Shaping a nanobody against a cyanobacterial thymidylate synthase

The target, thymidylate synthase from Cyanophyceae: MPTITALPRLYKPLIKPNQVICGTGQTAVVTGWTVRHTVAKHLQSHEYAAIGQLYSPTRGISALLRNLLANPQVRFLVLINATKEDRNAGAITCLQDFFEKGFEPGKTDTGRPCWLIRSEAPGYIDHEIAPEALQHLRQSLQIQLTPSISEAMAAVRHFAERDPL

The starting nanobody: QVQLQESGGGLVQSGGSLRLSCAASRNISSILSMGWYRQAPGNQRELVASIFGNGRIKYVDSVKGRFTISRDIAENTVYLQMNSLNPEDTAVYYCKGFYLDDDSFFVYWGKGTQVTVSS

The two are predicted to dock like this:
């Protein structure tokens, strides 16, 4: 059995808390068109920190990032890019690009200031989120993109076997 | 307002060891990271080691294997064990804290502690 050096910490979403399934583990799971409850029923609540859905690269990323910032115990982020709808929307790939390629100042399609994700798809992050906080997320999380539910479940369980730091 | 209190600096011979400590003056609702930076005369302040709220650790390459960062979560304290010191490690060492407090982000710096490694 892994050794636990601190009490399990329940994930506490600040933004849209009724849209996130919360657990006590160290891995946040981002799904898209695959319904979050379908993902959750394959896992125990101690195996994940959160399961939430992301449909759009221009909407929803800021809420996800604010929730991650409020839950600094999260170590791993498993991204599920499993359906044609996910691939067509590009939200999951854009989120991956935020972590891998970063962001720059820019404007939304309506001219409002934002952080633009360095991605082929337009992805927006609220300008009010400090760039130091965005860089913190990029430095602190280990990201794994998965193309199927079965691969995502394997990744989540693998990360759940890691001892807490 | 949070204050970071550093201790443990001083003069040590090459090959020696020092242990730095840094404690926050009050509880903070969410610690994103804590760490150590250093600045030698004529140089920019550089990262030495950082520990994130999730326990992930980063080191600059020049200290890997010699320095160890650790934390006491209950006391909001971070430590830097510095072994096998050499004169290039001579610098002022600063504690840095990055916190989310009442939905605002804060960066705090300690006042610094001098580490001097004699040959």
């Amino acid at each position: 059995m892994p050794t636990i050096t601190a009490l399990p910490r329940l994930y506490k979403p600040l933004i849209k808390p009724n849209q996130v399934i919360c657990g006590t583990g160290q891995t946040a799971v981002v799904t898209g068109w695959t319904v979050r409850h379908t993902v959750a029923k394959h896992l125990q609540s101690h195996e994940y920190a959160a399961i939430g859905q992301l449909y759009s690269p221009t909407r929803g990323i800021s809420a996800l990032l604010r929730n991650l910032l409020a839950n600094p115990q999260v170590r791993f982020l498993v991204l599920i890019n499993a359906t044609k709808e996910d691939r067509n929307a590009g939200a999951i790939t854009c989120l991956q690009d935020f972590f891998e390629k970063g962001f720059e100042p820019g404007k939304t399609d309506t001219g409002r200031p934002c952080w633009l994700i360095r991605s082929e798809a337009p992805g927006y992050i609220d300008h009010e989120i400090a760039p130091e906080a965005l860089q913190h997320l990029r430095q602190s999380l280990q990201i794994q993109l998965t193309p199927s539910i079965s691969e995502a479940m394997a990744a989540v369980r693998h990360f759940a076997e890691r001892d807490p730091l | 307002q949070v204050q970071l209190q550093e201790s443990g600096g001083g003069l040590v011979q090459s090959g020696g060891s020092l242990r730095l400590s840094c404690a926050a003056s009050r509880n903070i609702s969410s610690i994103l990271s804590m760490g150590w930076y250093r600045q030698a005369p004529g140089n920019q302040r550089e990262l030495v080691a950082s520990i994130f709220g999730n326990g992930r650790i980063k080191y600059v390459d020049s200290v890997k294997g010699r320095f160890t960062i650790s934390r006491d979560i209950a006391e909001n304290t971070v430590y830097l064990q510095m072994n096998s010191l050499n004169p290039e490690d001579t610098a002022v060492y600063y504690c840095k804290g990055f916190y989310l407090d009442d939905d605002s982000f804060f960066v705090y710096w300690g006042k610094g502690t001098q580490v001097t490694v004699s040959s």

The site combines helical surface, around target L69, A70 and E132 to S140, with a loop running from P72 to R75. The nanobody's CDR1 and CDR3 lie mainly against the helices, while CDR2 reaches both helix and loop. Numbering is sequential along each chain, with no antibody scheme. Every structure and change in binding here is computed, not measured. Each step modifies the parent sequence, meaning the best design so far.

When F98L is applied, predicted binding weakens. In CDR3, F98 spans target E132, A133 and H136, whereas leucine reaches only H136, and binder L100 also loses target A70. The smaller side chain probably covers too little of the helix.

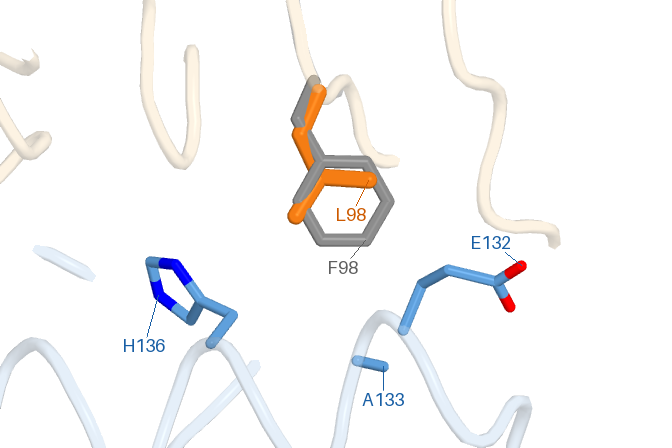
F98L beside target E132, A133 and H136, with the old side chain gray, the new one orange and target residues blue. Only one of the repeated predictions is pictured each time, with dashes for its possible hydrogen bonds; the description keeps to bonds found in a majority of the models.

The S30T+N54H+G55L variant is dropped, with far worse predicted binding. No reliable pose emerges. Binder S30 and G55 only graze the target, but N54, in CDR2, lies along target P72 to R75 and hydrogen-bonds to the backbone of P72, V74 and S140. Its loss is a plausible cause, though the swaps cannot be separated.

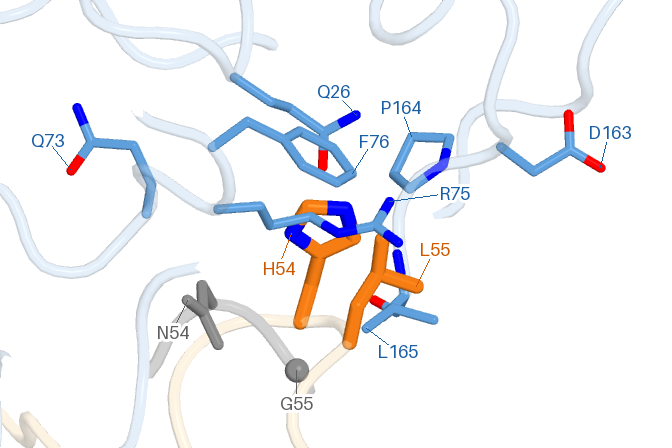
N54H and G55L, laid onto the earlier design's pose, near target Q73, R75 and L165.

The L100Y variant shows better predicted binding and becomes the parent sequence. Leucine rests on target A70, while tyrosine lies against L69 and A133. Binder F98 and F105 each give up a contact, but D103 gains a salt bridge to target R66 and packs against E128 and I129. The ring seems to bridge the helices and settle CDR3 into a better position.

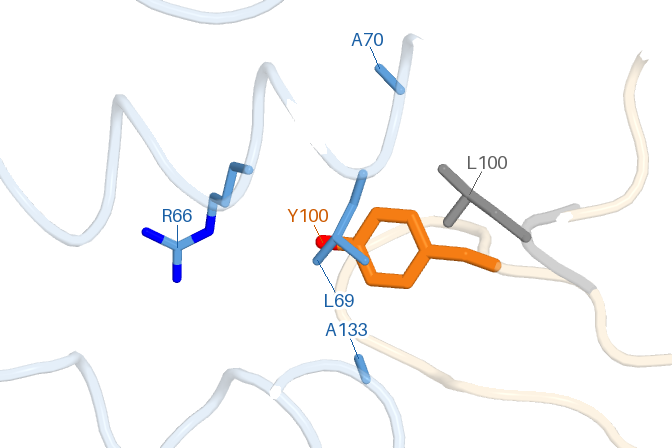
L100Y with target R66, L69, A70 and A133.

Against the target, S30A+L32F+G55F is predicted to perform far worse than the parent sequence. The model cannot place it with confidence. In CDR1, L32 sits among target L69, P72 and H136, where a phenyl ring may not fit, but replacing binder G55 with something so bulky could be just as disruptive.

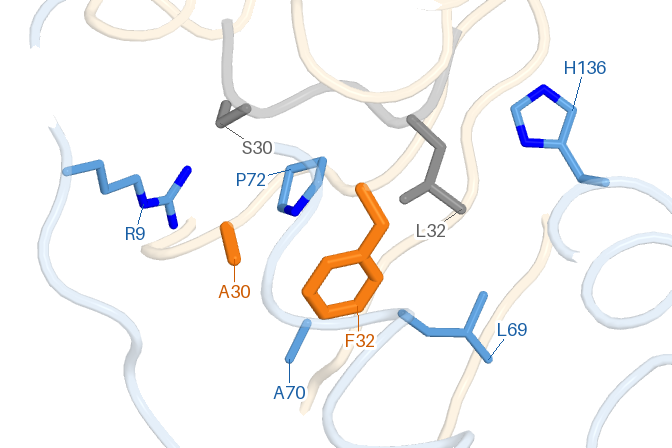
L32F and S30A near target L69, A70, P72 and H136.

Incorporating L32V+N54T+K58T should sharply reduce affinity. There is no dependable pose to inspect. Binder K58 only brushes target Q139, so suspicion falls on shortening L32 or losing the N54 amide, without singling out either.

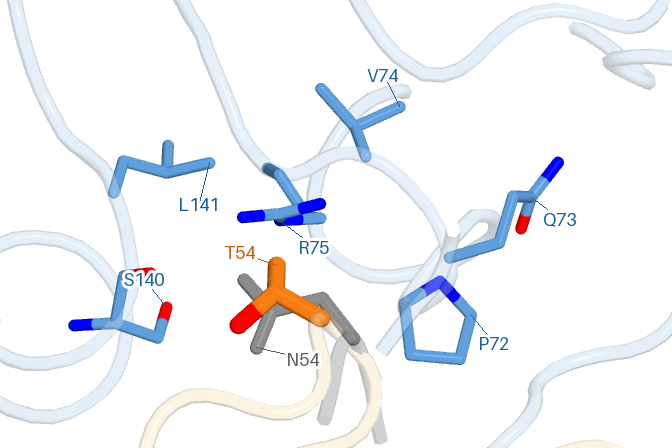
N54T, laid onto the earlier design's pose, by target P72 to R75 and S140.

If G53Q is introduced, binding is expected to weaken greatly. The CDR2 glycine just skims target P72 and Q73, and with glutamine the complex has no convincing pose. That light contact may conceal a space too tight for a long side chain.

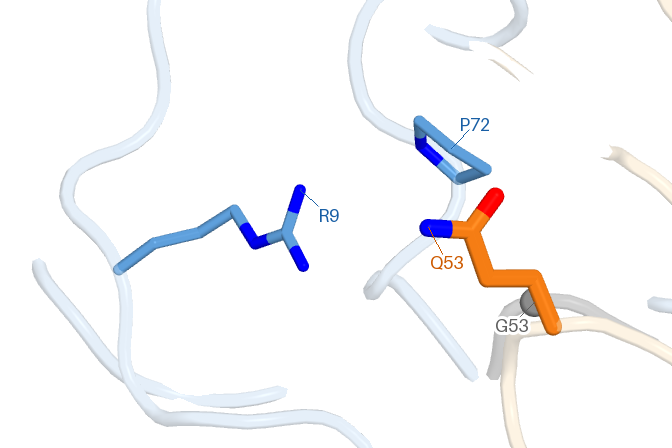
G53Q near target R9 and P72.

With N54Y applied, the modelled hold on the target becomes much weaker. Tyrosine keeps the backbone bond to target P72, reaches A6 and hydrogen-bonds to R9, and the binder picks up contacts with target T3. But the bonds to the target's V74 and S140 backbone vanish, and binder F52 leaves H136. The new contacts apparently cannot replace a small amide that ties loop and helix together.

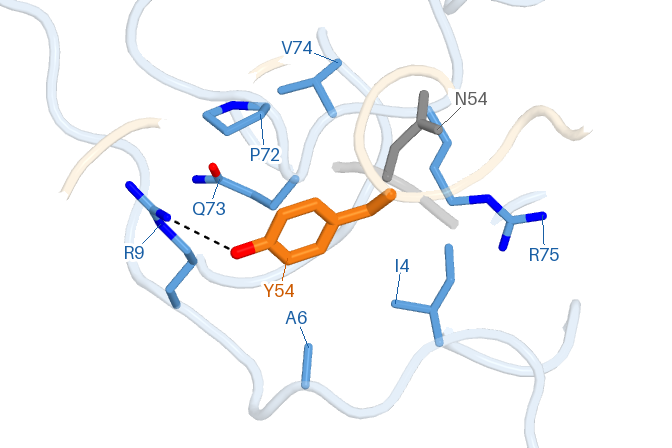
N54Y with target A6, R9 and P72 to R75.

G53S is set aside, as it is predicted to bind far worse. Serine adds a hydrogen bond to the backbone of target P72, and binder F98 regains A133. However, binder N54 stops packing on target V74, and D103 loses a backbone bond to A130. Accommodating the hydroxyl may nudge the whole nanobody out of place.

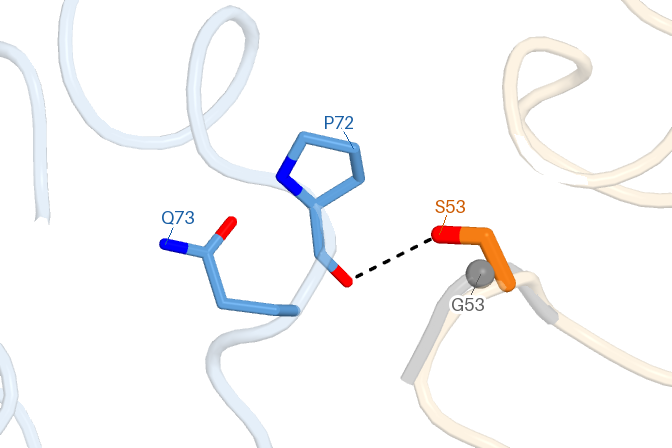
G53S beside target P72 and Q73.

G55S shows poorer computed binding. The slight touch on target L165 becomes one on I4. Over in CDR3, F105 gains target A130, but Y100 loses A133 and D103 loses E128 and I129. Glycine may allow a CDR2 turn that keeps the other loops seated.

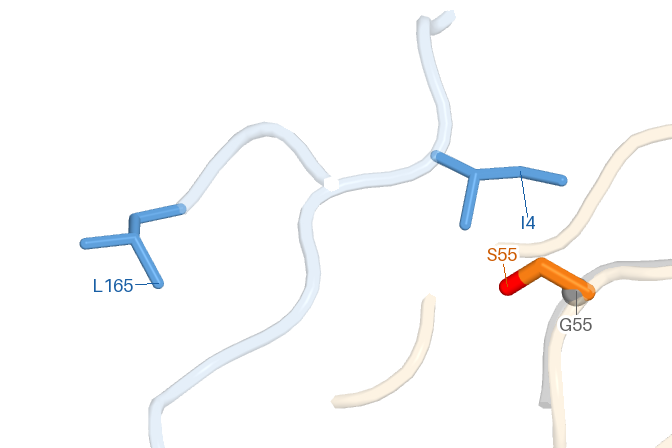
G55S near target I4 and L165.

R56S is predicted to perform on par with the parent sequence, which stays. The CDR2 arginine packs against target S140 and bonds to the L141 backbone, while serine hardly reaches S140 and L165. Binder N54 gains a backbone hydrogen bond to target Q26. The arginine looks dispensable.

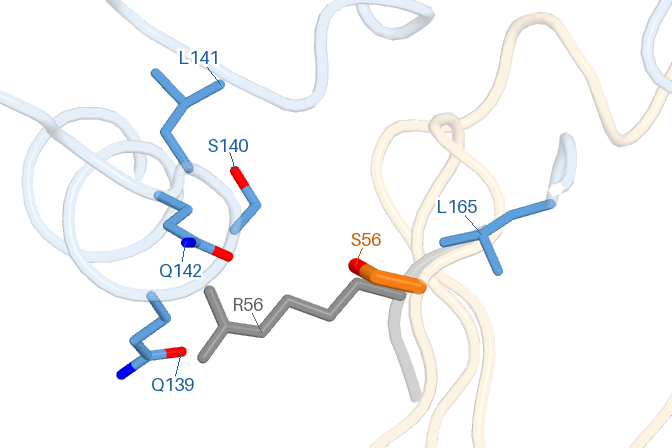
R56S with target S140, L141 and L165.

Incorporating S29L+G53A+D102S should boost affinity, and all three swaps are carried forward. In CDR1, L29 trades serine's backbone bond to target R9 for glancing contact with A6, R9 and P72. Binder position 102 has no lasting contact either way, while A53 now packs against target P72. A methyl group on the proline ring is an attractive explanation, small and nonpolar where glutamine and serine fail, but alanine is never tested alone.

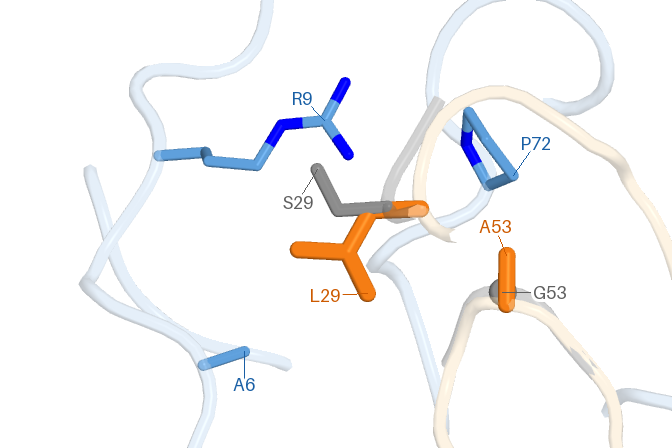
S29L and G53A near target A6, R9 and P72.

If L29I+Y100L+F105Y is introduced, predicted binding weakens. Binder I29 drifts out of contact, and L100 only grazes target L69. Y105 moves onto target L69 and A133, leaving the phenylalanine's place on A130 and E132, and binder D103 loses its contacts with E128 to A130. This fits the earlier benefit of Y100, though the other swaps may contribute.

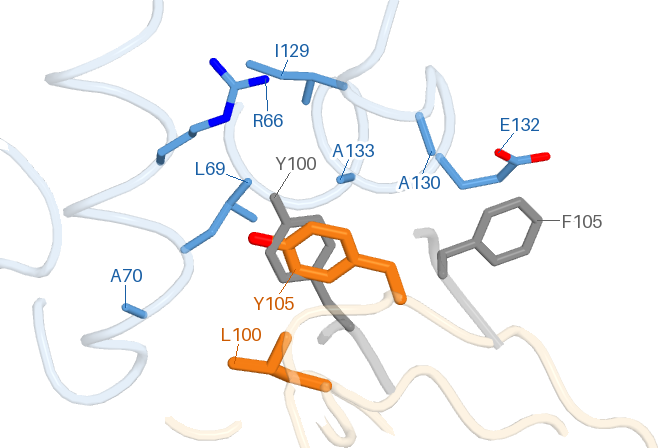
F105Y and Y100L with target R66, L69, A130, E132 and A133.

When S30I is applied, binding should strengthen, and this becomes the parent sequence. The CDR1 serine has no stable contact, whereas isoleucine packs against target A70 and P72, and binder F105 gains A133. Covering this nonpolar patch seems to outweigh the losses: binder L32 leaves target P72, R56 stops packing on S140, and R71 loses its bond to the L165 backbone.

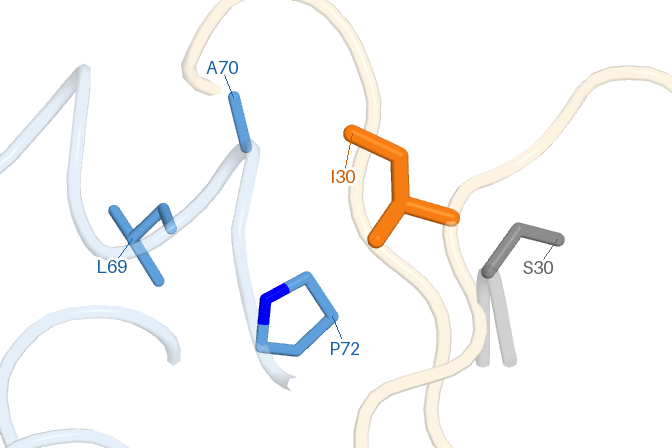
S30I, with the old binder laid onto the new pose, by target L69, A70 and P72.

I30K+L32E+F105G is rejected, with far weaker predicted binding. No trustworthy pose remains. Charges replace the hydrophobic side chains on target A70, P72 and H136, and the ring on E132 and A133 disappears. Any of these could be costly.

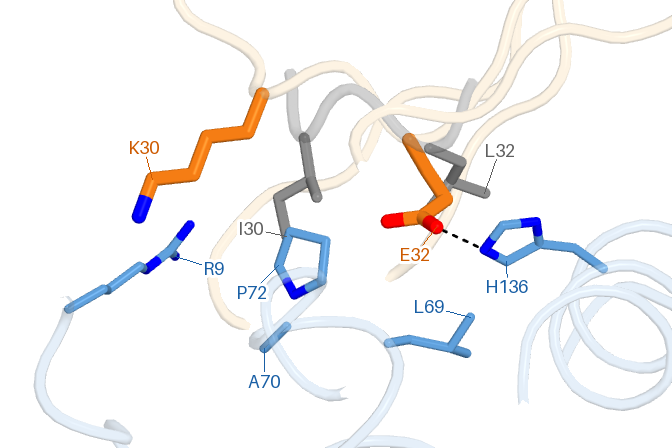
L32E and I30K near target L69, A70, P72 and H136.

Y100W shows poorer modelled binding. Tryptophan still contacts target L69 and A133, and binder F98 and F105 find additional contacts. Yet F105 leaves target A133, and D103 loses I129 and its backbone bond to A130. The larger ring probably displaces its CDR3 neighbors, making tyrosine the best fit of those tried.

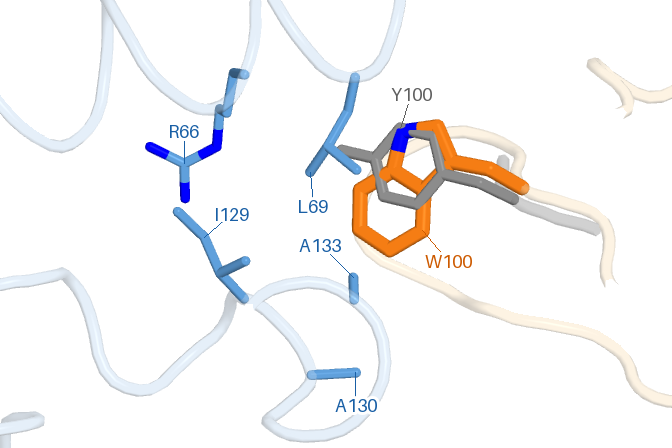
Y100W with target L69, I129, A130 and A133.

S33H is expected to perform about as well as the parent sequence and is not kept. The CDR1 serine makes no steady contact, while histidine packs against target H136 and hydrogen-bonds to it. The contacts do not explain why this brings no gain.

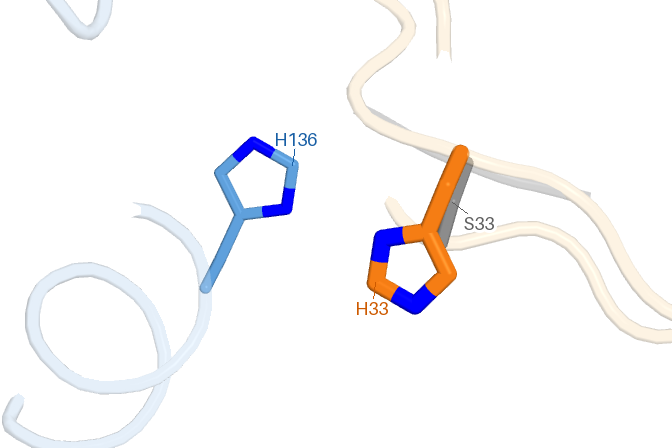
S33H beside target H136.

Incorporating I30M should reduce affinity. Methionine leaves target A70 and P72 and just brushes R9, and restored packing by binder L32 and R56 does not compensate. Hydrophobicity alone seems insufficient, and isoleucine's compact, branched shape probably matters.

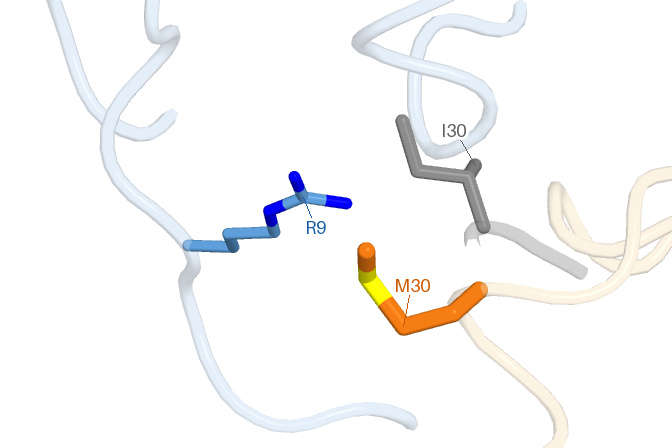
I30M, with the old binder laid onto the new pose, near target R9.

If I30S+N54D+F105D is introduced, predicted binding falls steeply. The pose is too uncertain to read. Reverting binder I30 undoes a known gain, D54 cannot donate side-chain hydrogen bonds to target carbonyls as asparagine can, and D105 would put an acid near target E132. Their separate costs are unknown.

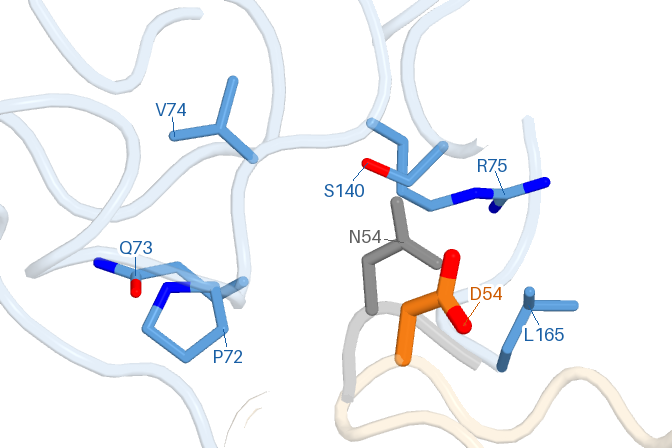
N54D with target P72 to R75 and S140.

The best design overall carries S29L+S30I+G53A+L100Y+D102S. It is predicted to bind far better than the starting nanobody, with a confidently modelled interface.

Its sequence: QVQLQESGGGLVQSGGSLRLSCAASRNILIILSMGWYRQAPGNQRELVASIFANGRIKYVDSVKGRFTISRDIAENTVYLQMNSLNPEDTAVYYCKGFYYDSDSFFVYWGKGTQVTVSS

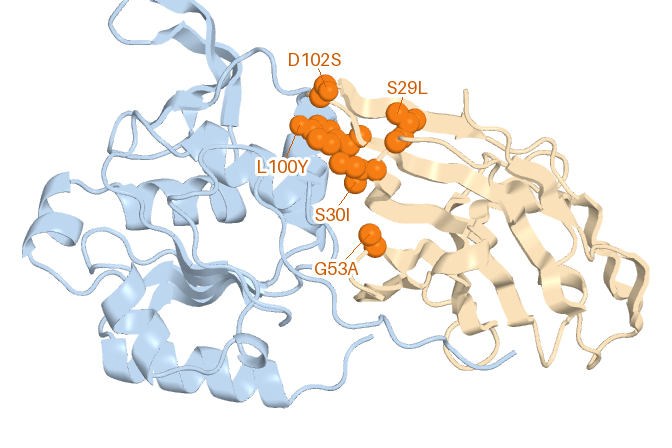
The final complex, with the target pale blue, the binder pale orange and side chains that differ from the start as orange spheres.

The predictions favor a binder that covers this target's nonpolar patches with closely fitting side chains and meets its exposed backbone with hydrogen bonds. In CDR1, that means branched I30 on target A70 and P72, with L32 against H136. In CDR2, F52 covers target H136, Q139 and S140, and N54 ties the P72 loop to S140. Binder position 53 does best as alanine or glycine, and 55 as glycine. In CDR3, the predictions favor tyrosine at 100 across target L69 and A133, with F105 on E132 and A133, and D103 paired with R66 and the A130 backbone. Phenylalanine also beats leucine at binder position 98, while 33 and 56 tolerate the changes tried.

The models argue against replacing binder N54, putting polar side chains at 53, or using methionine at 30 or tryptophan at 100. Charges on the hydrophobic face also look risky, though they appear only in combined swaps. An extra hydrogen bond is no assurance of better predicted binding, especially when it disturbs contacts already in place.